Side-chain swaps in a minibinder against thioredoxin

The target was a bacterial thioredoxin, a small protein that reduces disulfides in other proteins. The site ran from its active-site tryptophan and proline, across neighbouring loops with exposed backbone, to a strand and the C-terminal helix.

Target sequence: MAIDATAETFDKDVQGSMTIVDFWAPWCGPCKMMEPAMQNLEKQYGDKIKFVRMNVDGNQEIAQRYKVMSVPSLVLFKDGQAKEKVTGYYPEAKLAHYFERKITE

Starting binder, 79 residues: DDYEDVLMVVEVFKKENGEYKKIMEKEFTVRIKKGAMHLDFDKRKTIKKLKLKEIKGLAFVFKFIKDGEIYTQQSIKIN

Predicted complex (target, then binder):
């Protein structure tokens, strides 16, 4: 089950060997379209990737810190440091391929 | 080259009675890097081209279409 980060917990929530943060918003149709895929991917990869969600509504300062200019955006953290960003909606299969590649690097 | 022309459809939504309703859309041709999963572009510059009288509170969906199919989509809200 993904962690719903807050501004206060964000820095703690992204700690770990590999964390994916899903930046989303309630007004974001493409975020809602991607939600089932992200739930399935957490079931599949949750033992290797920590899944965190960050609602950008009311948390613009966190989004700005990582230059998240649009939603959905995924930010990959390694050892608590942001390393890579994926912008936009993508089908589950493309995201799975991306995660597999990052796990094996 | 490593870039291609794609169609970008910008849909504009206004919140009315708790729901977002589409009020406009406009098409643009843009160049994107082939295979990119990281698309940053000047969304505010694109929004200015829509010539809206007021953009505060509106939500925008940017759909990128290749070969008749949606390649990806992004959303922002202007506060």
């Amino acid at each position: 089950m993904a962690i719903d980060a807050t501004a206060e917990t964000f820095d703690k929530d992204v700690q770990g060997s590999m964390t994916i943060v899903d930046f989303w918003a309630p007004w974001c149709g493409p975020c809602k379209m991607m939600e089932p895929a992200m739930q399935n991917l957490e079931k599949q990869y949750g033992d290797k990737i920590k899944f965190v969600r960050m609602n950008v509504d009311g948390n613009q300062e966190i989004a700005q810190r990582y230059k998240v200019m649009s939603v959905p955006s995924l930010v990959l953290f390694k050892d608590g440091q942001a390393k890579e960003k994926v912008t936009g909606y993508y089908p589950e299969a493309k995201l799975a391929h991306y995660f597999e590649r990052k796990i094996t690097e | 080259d490593d870039y291609e022309d794609v169609l970008m459809v910008v849909e504009v939504f206004k919140k009315e009675n708790g729901e977002y309703k589409k009020i406009m859309e406009k098409e643009f041709t843009v160049r994107i890097k082939k295979g990119a999963m990281h698309l940053d572009f000047d969304k505010r510059k694109t929004i200015k081209k829509l010539k809206l009288k007021e953009i505060k509170g509106l939500a925008f969906v940017f759909k990128f279409i290749k070969d008749g199919e949606i390649y990806t989509q992004q959303s922002i809200k202007i506060n």

All structures and binding outcomes here were computed predictions, and none was measured.

In the starting model, the binder's fourth strand lay along the site, with Gln73 and Ser75 making backbone hydrogen bonds to target Tyr89 and Val71. Binder Tyr20 and Lys77 rested against target Trp27, while a binder loop carrying Met37 reached target Val86 and Tyr90. Each step was compared with the baseline, the best design up to then, and only improvements were carried forward.

Step 1, T72D, was a predicted loss for binding. On the fourth strand, Thr72 had hydrogen-bonded to the backbone of target Tyr89 and leaned on Tyr90. With aspartate the binder could not be placed reliably, so a cost for burying charge there is only an inference.

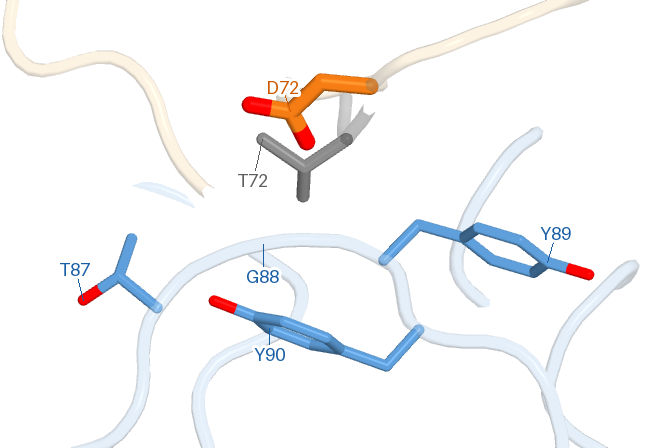
T72D with target Thr87, Gly88, Tyr89 and Tyr90, showing the old side chain in gray, the new in orange and target residues in blue. The close-ups each come from a single predicted structure, whose polar contacts are dashed; the text counts only contacts that most of the models share.

Step 2, H38D with Q74T, left the binder's modelled hold about as it was. In the loop, Asp38 stayed against target Lys85 and hydrogen-bonded to Thr87, which lost its bond to the backbone of binder Leu39. On the fourth strand, Thr74 kept glutamine's contacts with target Ser70 and added a bond to the Val71 backbone. Neither swap was kept.

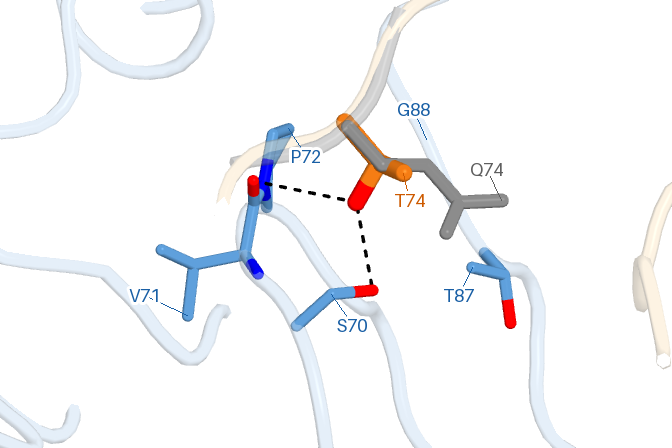
Q74T with target Ser70, Val71, Pro72, Thr87 and Gly88.

For step 3, I76V, the computed binding call was essentially unchanged. Both side chains lay against target Ser70, suggesting that isoleucine's extra carbon added little at this strand position.

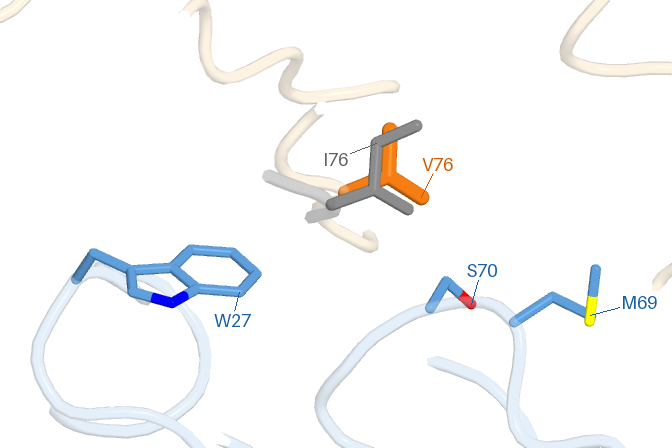
I76V with target Trp27, Met69 and Ser70.

In step 4, predicted affinity for H38D alone was greatly improved. Histidine had rested on target Lys85, whereas aspartate only grazed Lys85, Thr87 and Tyr90, and binder Leu39 again lost its backbone bond. The contacts do not explain the gain, though attraction between the carboxylate and the lysine might. By comparison, Q74T appears to have cancelled this benefit in step 2. Asp38 entered the baseline.

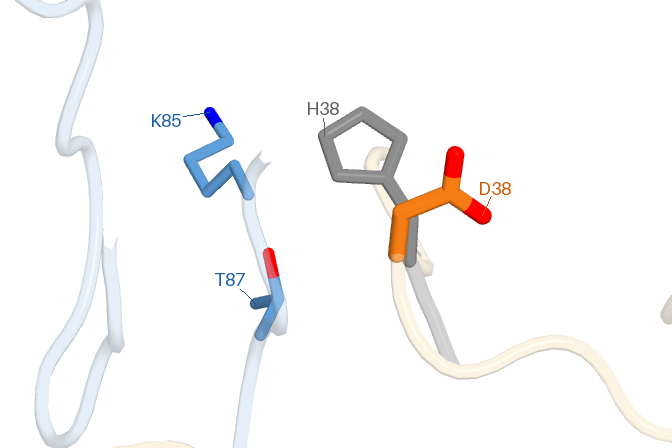
H38D with target Lys85 and Thr87.

In step 5, the Y71L variant's engagement with the target was predicted to intensify greatly. This fourth-strand tyrosine had only brushed target Tyr89, Tyr90 and Lys94, and leucine was similarly peripheral beside Tyr89, Tyr90 and Pro91. However, the backbone of binder Ala36 gained a hydrogen bond to target Tyr90, so removing the ring may have let the loop settle. Leu71 was kept.

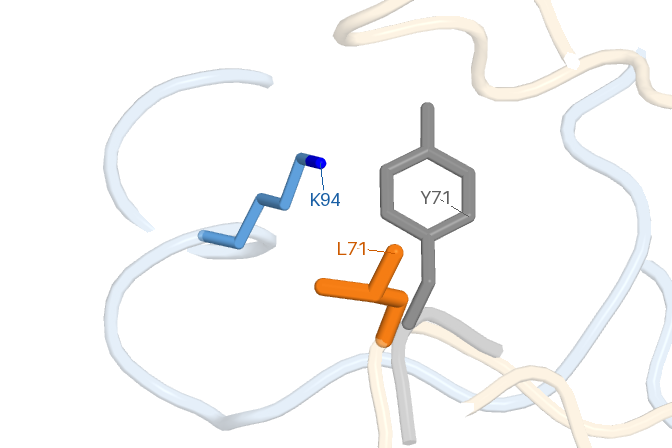
Y71L with target Lys94.

Step 6, A36W, gave a much weaker predicted binder than the baseline. The loop's backbone bond to target Tyr90 disappeared, and tryptophan scarcely reached that residue. Although binder Asp38 gained a bond to target Thr87, the bulky indole probably disturbed the loop without finding a surface to cover.

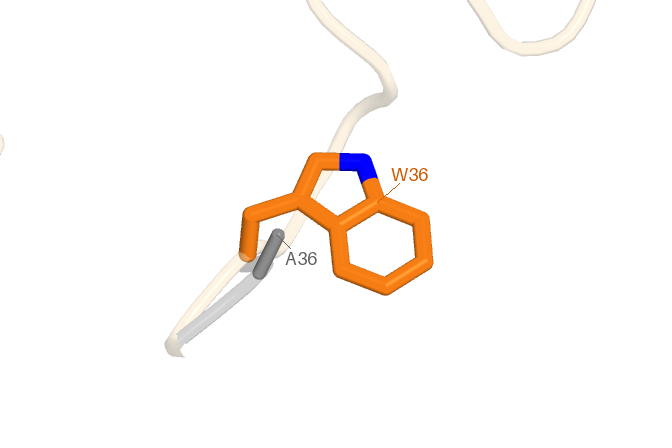
A36W, with no target residue near enough to be drawn.

Step 7, K77Q, was a large predicted loss. Glutamine kept lysine's packing against target Trp27 and added a hydrogen bond to it, while binder Ser75, on the same strand, came off target Pro30. The positive charge may have mattered, since lysine can interact favorably with an indole ring and target Asp57 lay nearby.

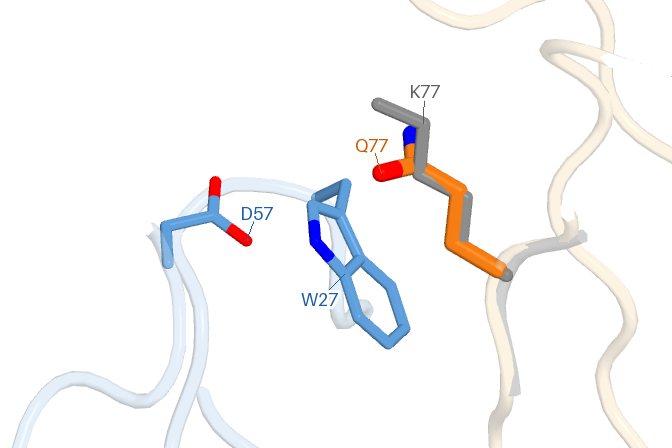
K77Q with target Trp27 and Asp57.

Step 8, S75V, left the modelled hold looser. Valine retained serine's backbone bond to target Val71 and its contacts with Cys28 and Pro30, and also reached Trp27. Binder Leu39 regained its bond to target Thr87, but binder Ala36 and Val61 lost their contacts with target Tyr90 and Pro30, respectively. The branched side chain seems to have shifted how the binder sat.

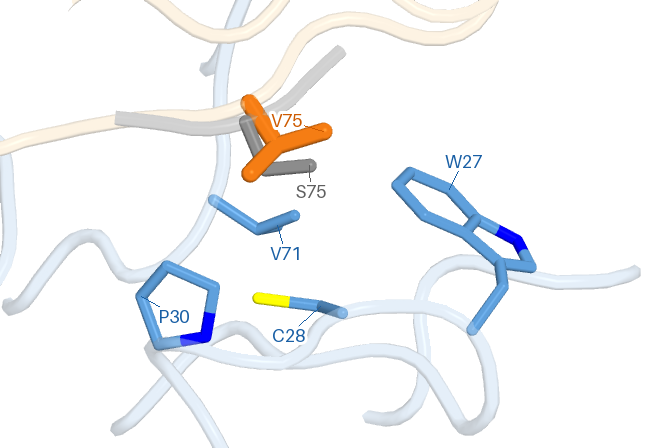
S75V with target Trp27, Cys28, Pro30 and Val71.

For step 9, M37F, computed binding was greatly weakened. In the baseline, this loop methionine nestled among target Val86, Tyr90, Lys94 and Tyr98 and made a backbone bond to Thr87. Phenylalanine touched the same side chains but lost that bond, while binder Asp38 gained one to Thr87. A flexible chain probably fitted this largely hydrophobic patch better than a rigid ring.

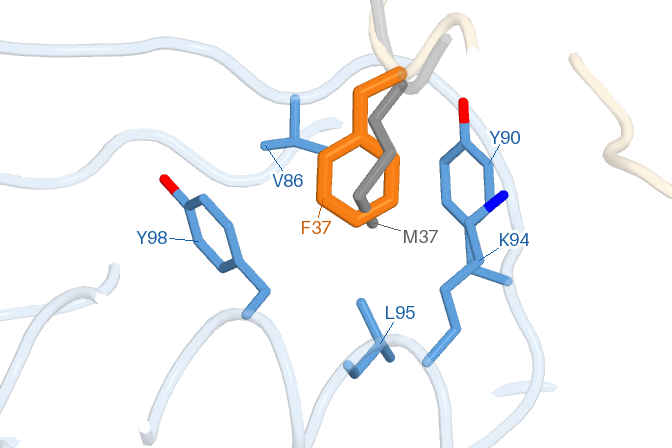
M37F with target Val86, Tyr90, Lys94, Leu95 and Tyr98.

In step 10, expected affinity for A59M was about unaltered. From the third strand, methionine packed against target Trp27, which alanine had hardly reached, and binder Asp40 gained a salt bridge to target Lys85. Among other shifts, binder Val61 and Ser75 left target Pro30, so gains and losses may have balanced. Ala59 stayed.

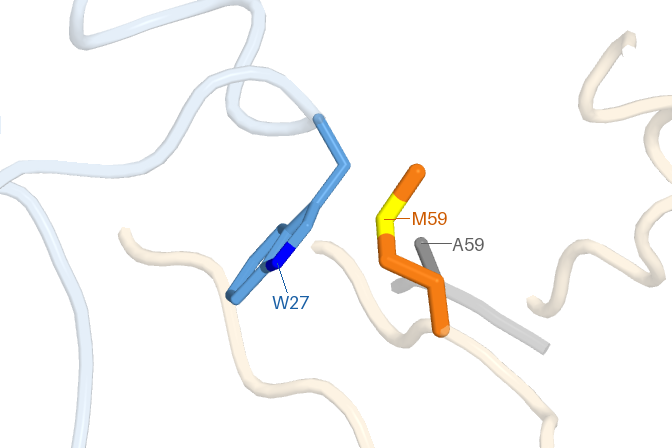
A59M with target Trp27.

In step 11, the D38Y variant's engagement was predicted to fade sharply. Tyrosine lay against target Lys85 and Thr87, which aspartate had only skimmed. Both histidine and tyrosine thus made more contact from this loop position yet fared much worse, suggesting that negative charge mattered more than packing.

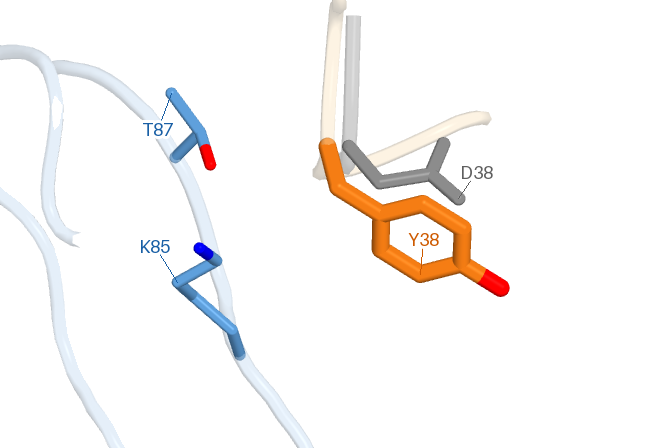
D38Y with target Lys85 and Thr87.

Step 12, V61D, produced a weaker predicted binder than the baseline. Valine on the third strand had covered target Pro30, and aspartate largely withdrew from it. New packing by binder Gln74 on target Ser70, and by binder Ser75 on target Trp27, did not compensate. A carboxylate was presumably a poor partner for the nonpolar proline ring.

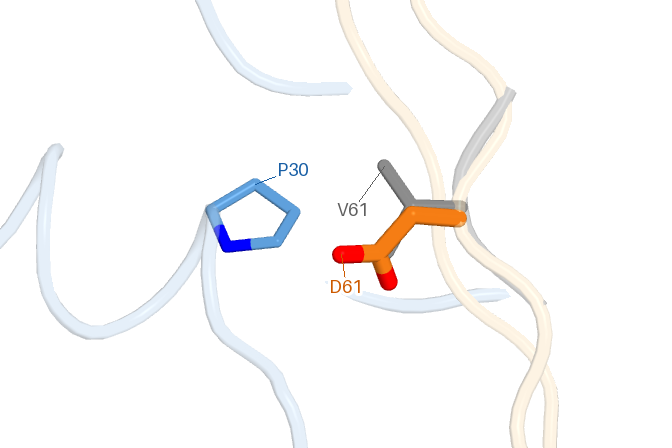
V61D with target Pro30.

Step 13, K56D with Q73T, was a large loss for modelled binding. Neither residue at binder loop position 56 had a lasting target contact. Thr73 kept the backbone bond to target Tyr89 but gave up glutamine's packing on Pro30 and Tyr89, and binder Ala36, Val61 and Gln74 also lost contacts. Position 73 was a plausible cause, but the charge reversal at 56 could have contributed.

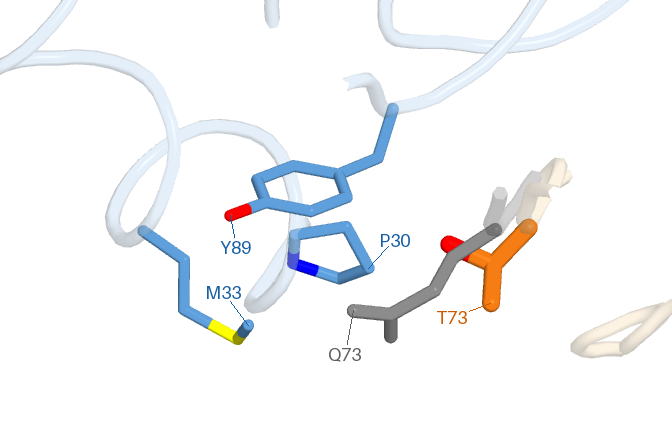
Q73T with target Pro30, Met33 and Tyr89.

Step 14, A59V with Q73A, left the predicted hold tighter. Val59 made firm contact with target Trp27, unlike the alanine before it. Ala73 lost glutamine's packing on target Tyr89 but kept the backbone bond and the Pro30 contact. Binder Ile70 now lay against target Met33 and Tyr89, perhaps because the strand could approach more closely. Both swaps joined the baseline, and neither can be credited alone.

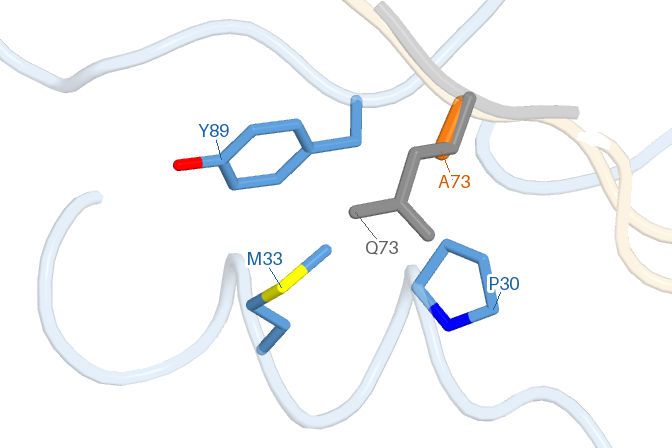
Q73A with target Pro30, Met33 and Tyr89.

For step 15, A73T, computed binding was weakened. Threonine preserved alanine's own contacts, but binder Val61 left target Pro30 and binder Ile70 left target Met33 and Tyr89. The added bulk probably propped those neighbours away from the surface.

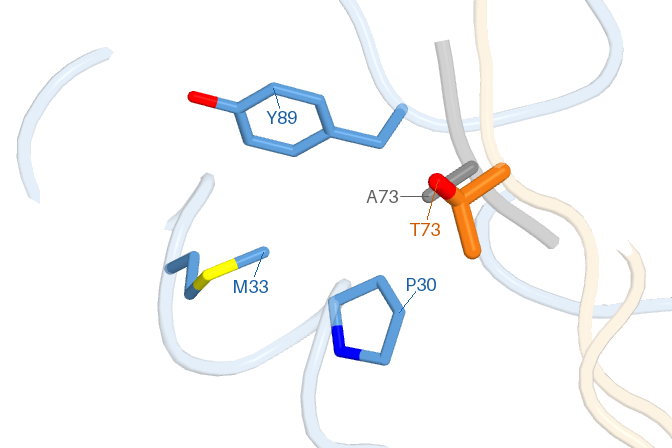
A73T with target Pro30, Met33 and Tyr89.

In step 16, predicted affinity for S75F was severely compromised. Serine had sat against target Cys28 and Pro30 while pairing with the Val71 backbone. Phenylalanine yielded no dependable model of the complex, so crowding at the active site is a plausible but unconfirmed explanation.

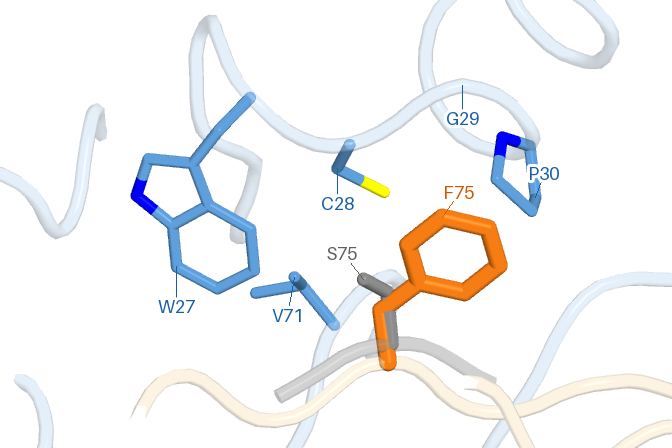
S75F with target Trp27, Cys28, Gly29, Pro30 and Val71.

In step 17, the S75I variant's modelled engagement fell steeply. Isoleucine kept serine's contacts and added packing on target Trp27 and Val71. However, binder Val61 and Ile70 came off target Pro30 and Met33, and binder Gln74 lost its bond to target Ser70. Together with valine and phenylalanine, this suggested room for only a small side chain.

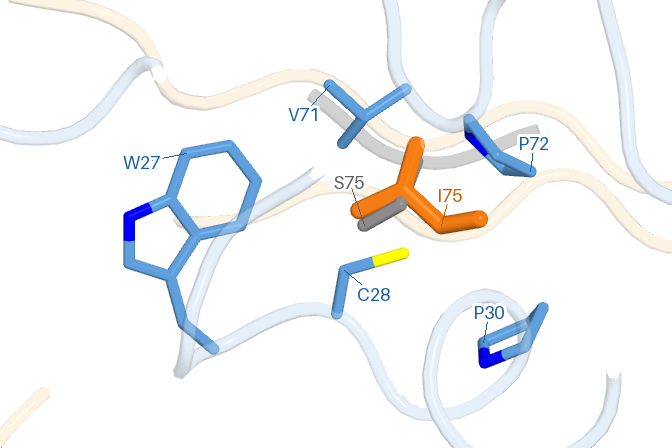
S75I with target Trp27, Cys28, Pro30, Val71 and Pro72.

Step 18, A73N, gave a much weaker predicted binder than the baseline. Asparagine still touched target Pro30 and paired with the Tyr89 backbone, but binder Val61 and Ile70 lost their packing. Threonine had caused the same losses, so the contacts do not explain why asparagine cost more.

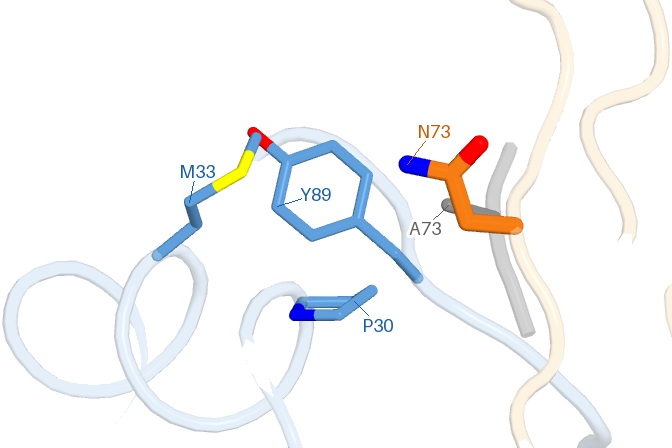
A73N with target Pro30, Met33 and Tyr89.

The best design was the baseline from step 14, carrying H38D, A59V, Y71L and Q73A. It was predicted to bind far better than the start, and its interface was modelled with confidence.

Final binder: DDYEDVLMVVEVFKKENGEYKKIMEKEFTVRIKKGAMDLDFDKRKTIKKLKLKEIKGLVFVFKFIKDGEILTAQSIKIN

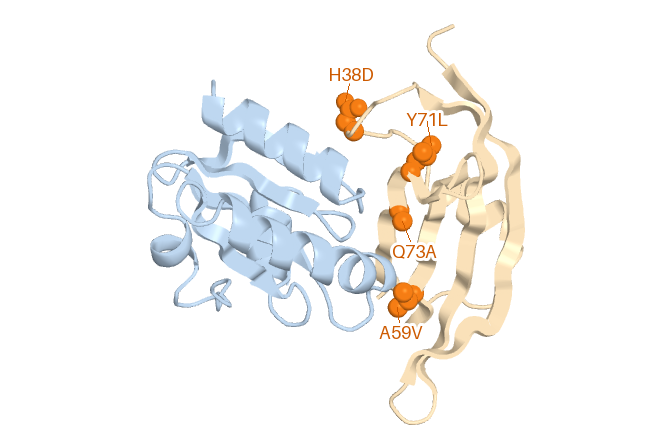
The whole final complex, with the target in pale blue, the binder in pale orange and side chains that differ from the start as orange spheres.

Overall, the predictions favored a binder strand lying close to thioredoxin, with positions 73 and 75 bonded to the backbone of target Tyr89 and Val71. Small residues did best there: serine at 75, and alanine at 73 in company with Val59. Around them, binder Tyr20, Val59 and Lys77 met target Trp27, while the nonpolar binder Val61 and Ile70 covered target Pro30, Met33 and Tyr89. The binder also did better with leucine than tyrosine at 71, and retained the neutral hydrogen-bonding residues Thr72 and Gln74. In its loop, the predictions favored alanine at 36, an acid at 38 near target Lys85, and a flexible methionine at 37, whose packing persisted in the final model although its backbone bond did not.

The predictions argued against aromatic rings at binder positions 36 to 38, aspartate at 61 or 72, threonine or asparagine at 73, larger hydrophobic residues at 75, and replacing the charged Lys77 with glutamine. Extra contact by one side chain was a poor guide to predicted binding, especially when its neighbours lost theirs.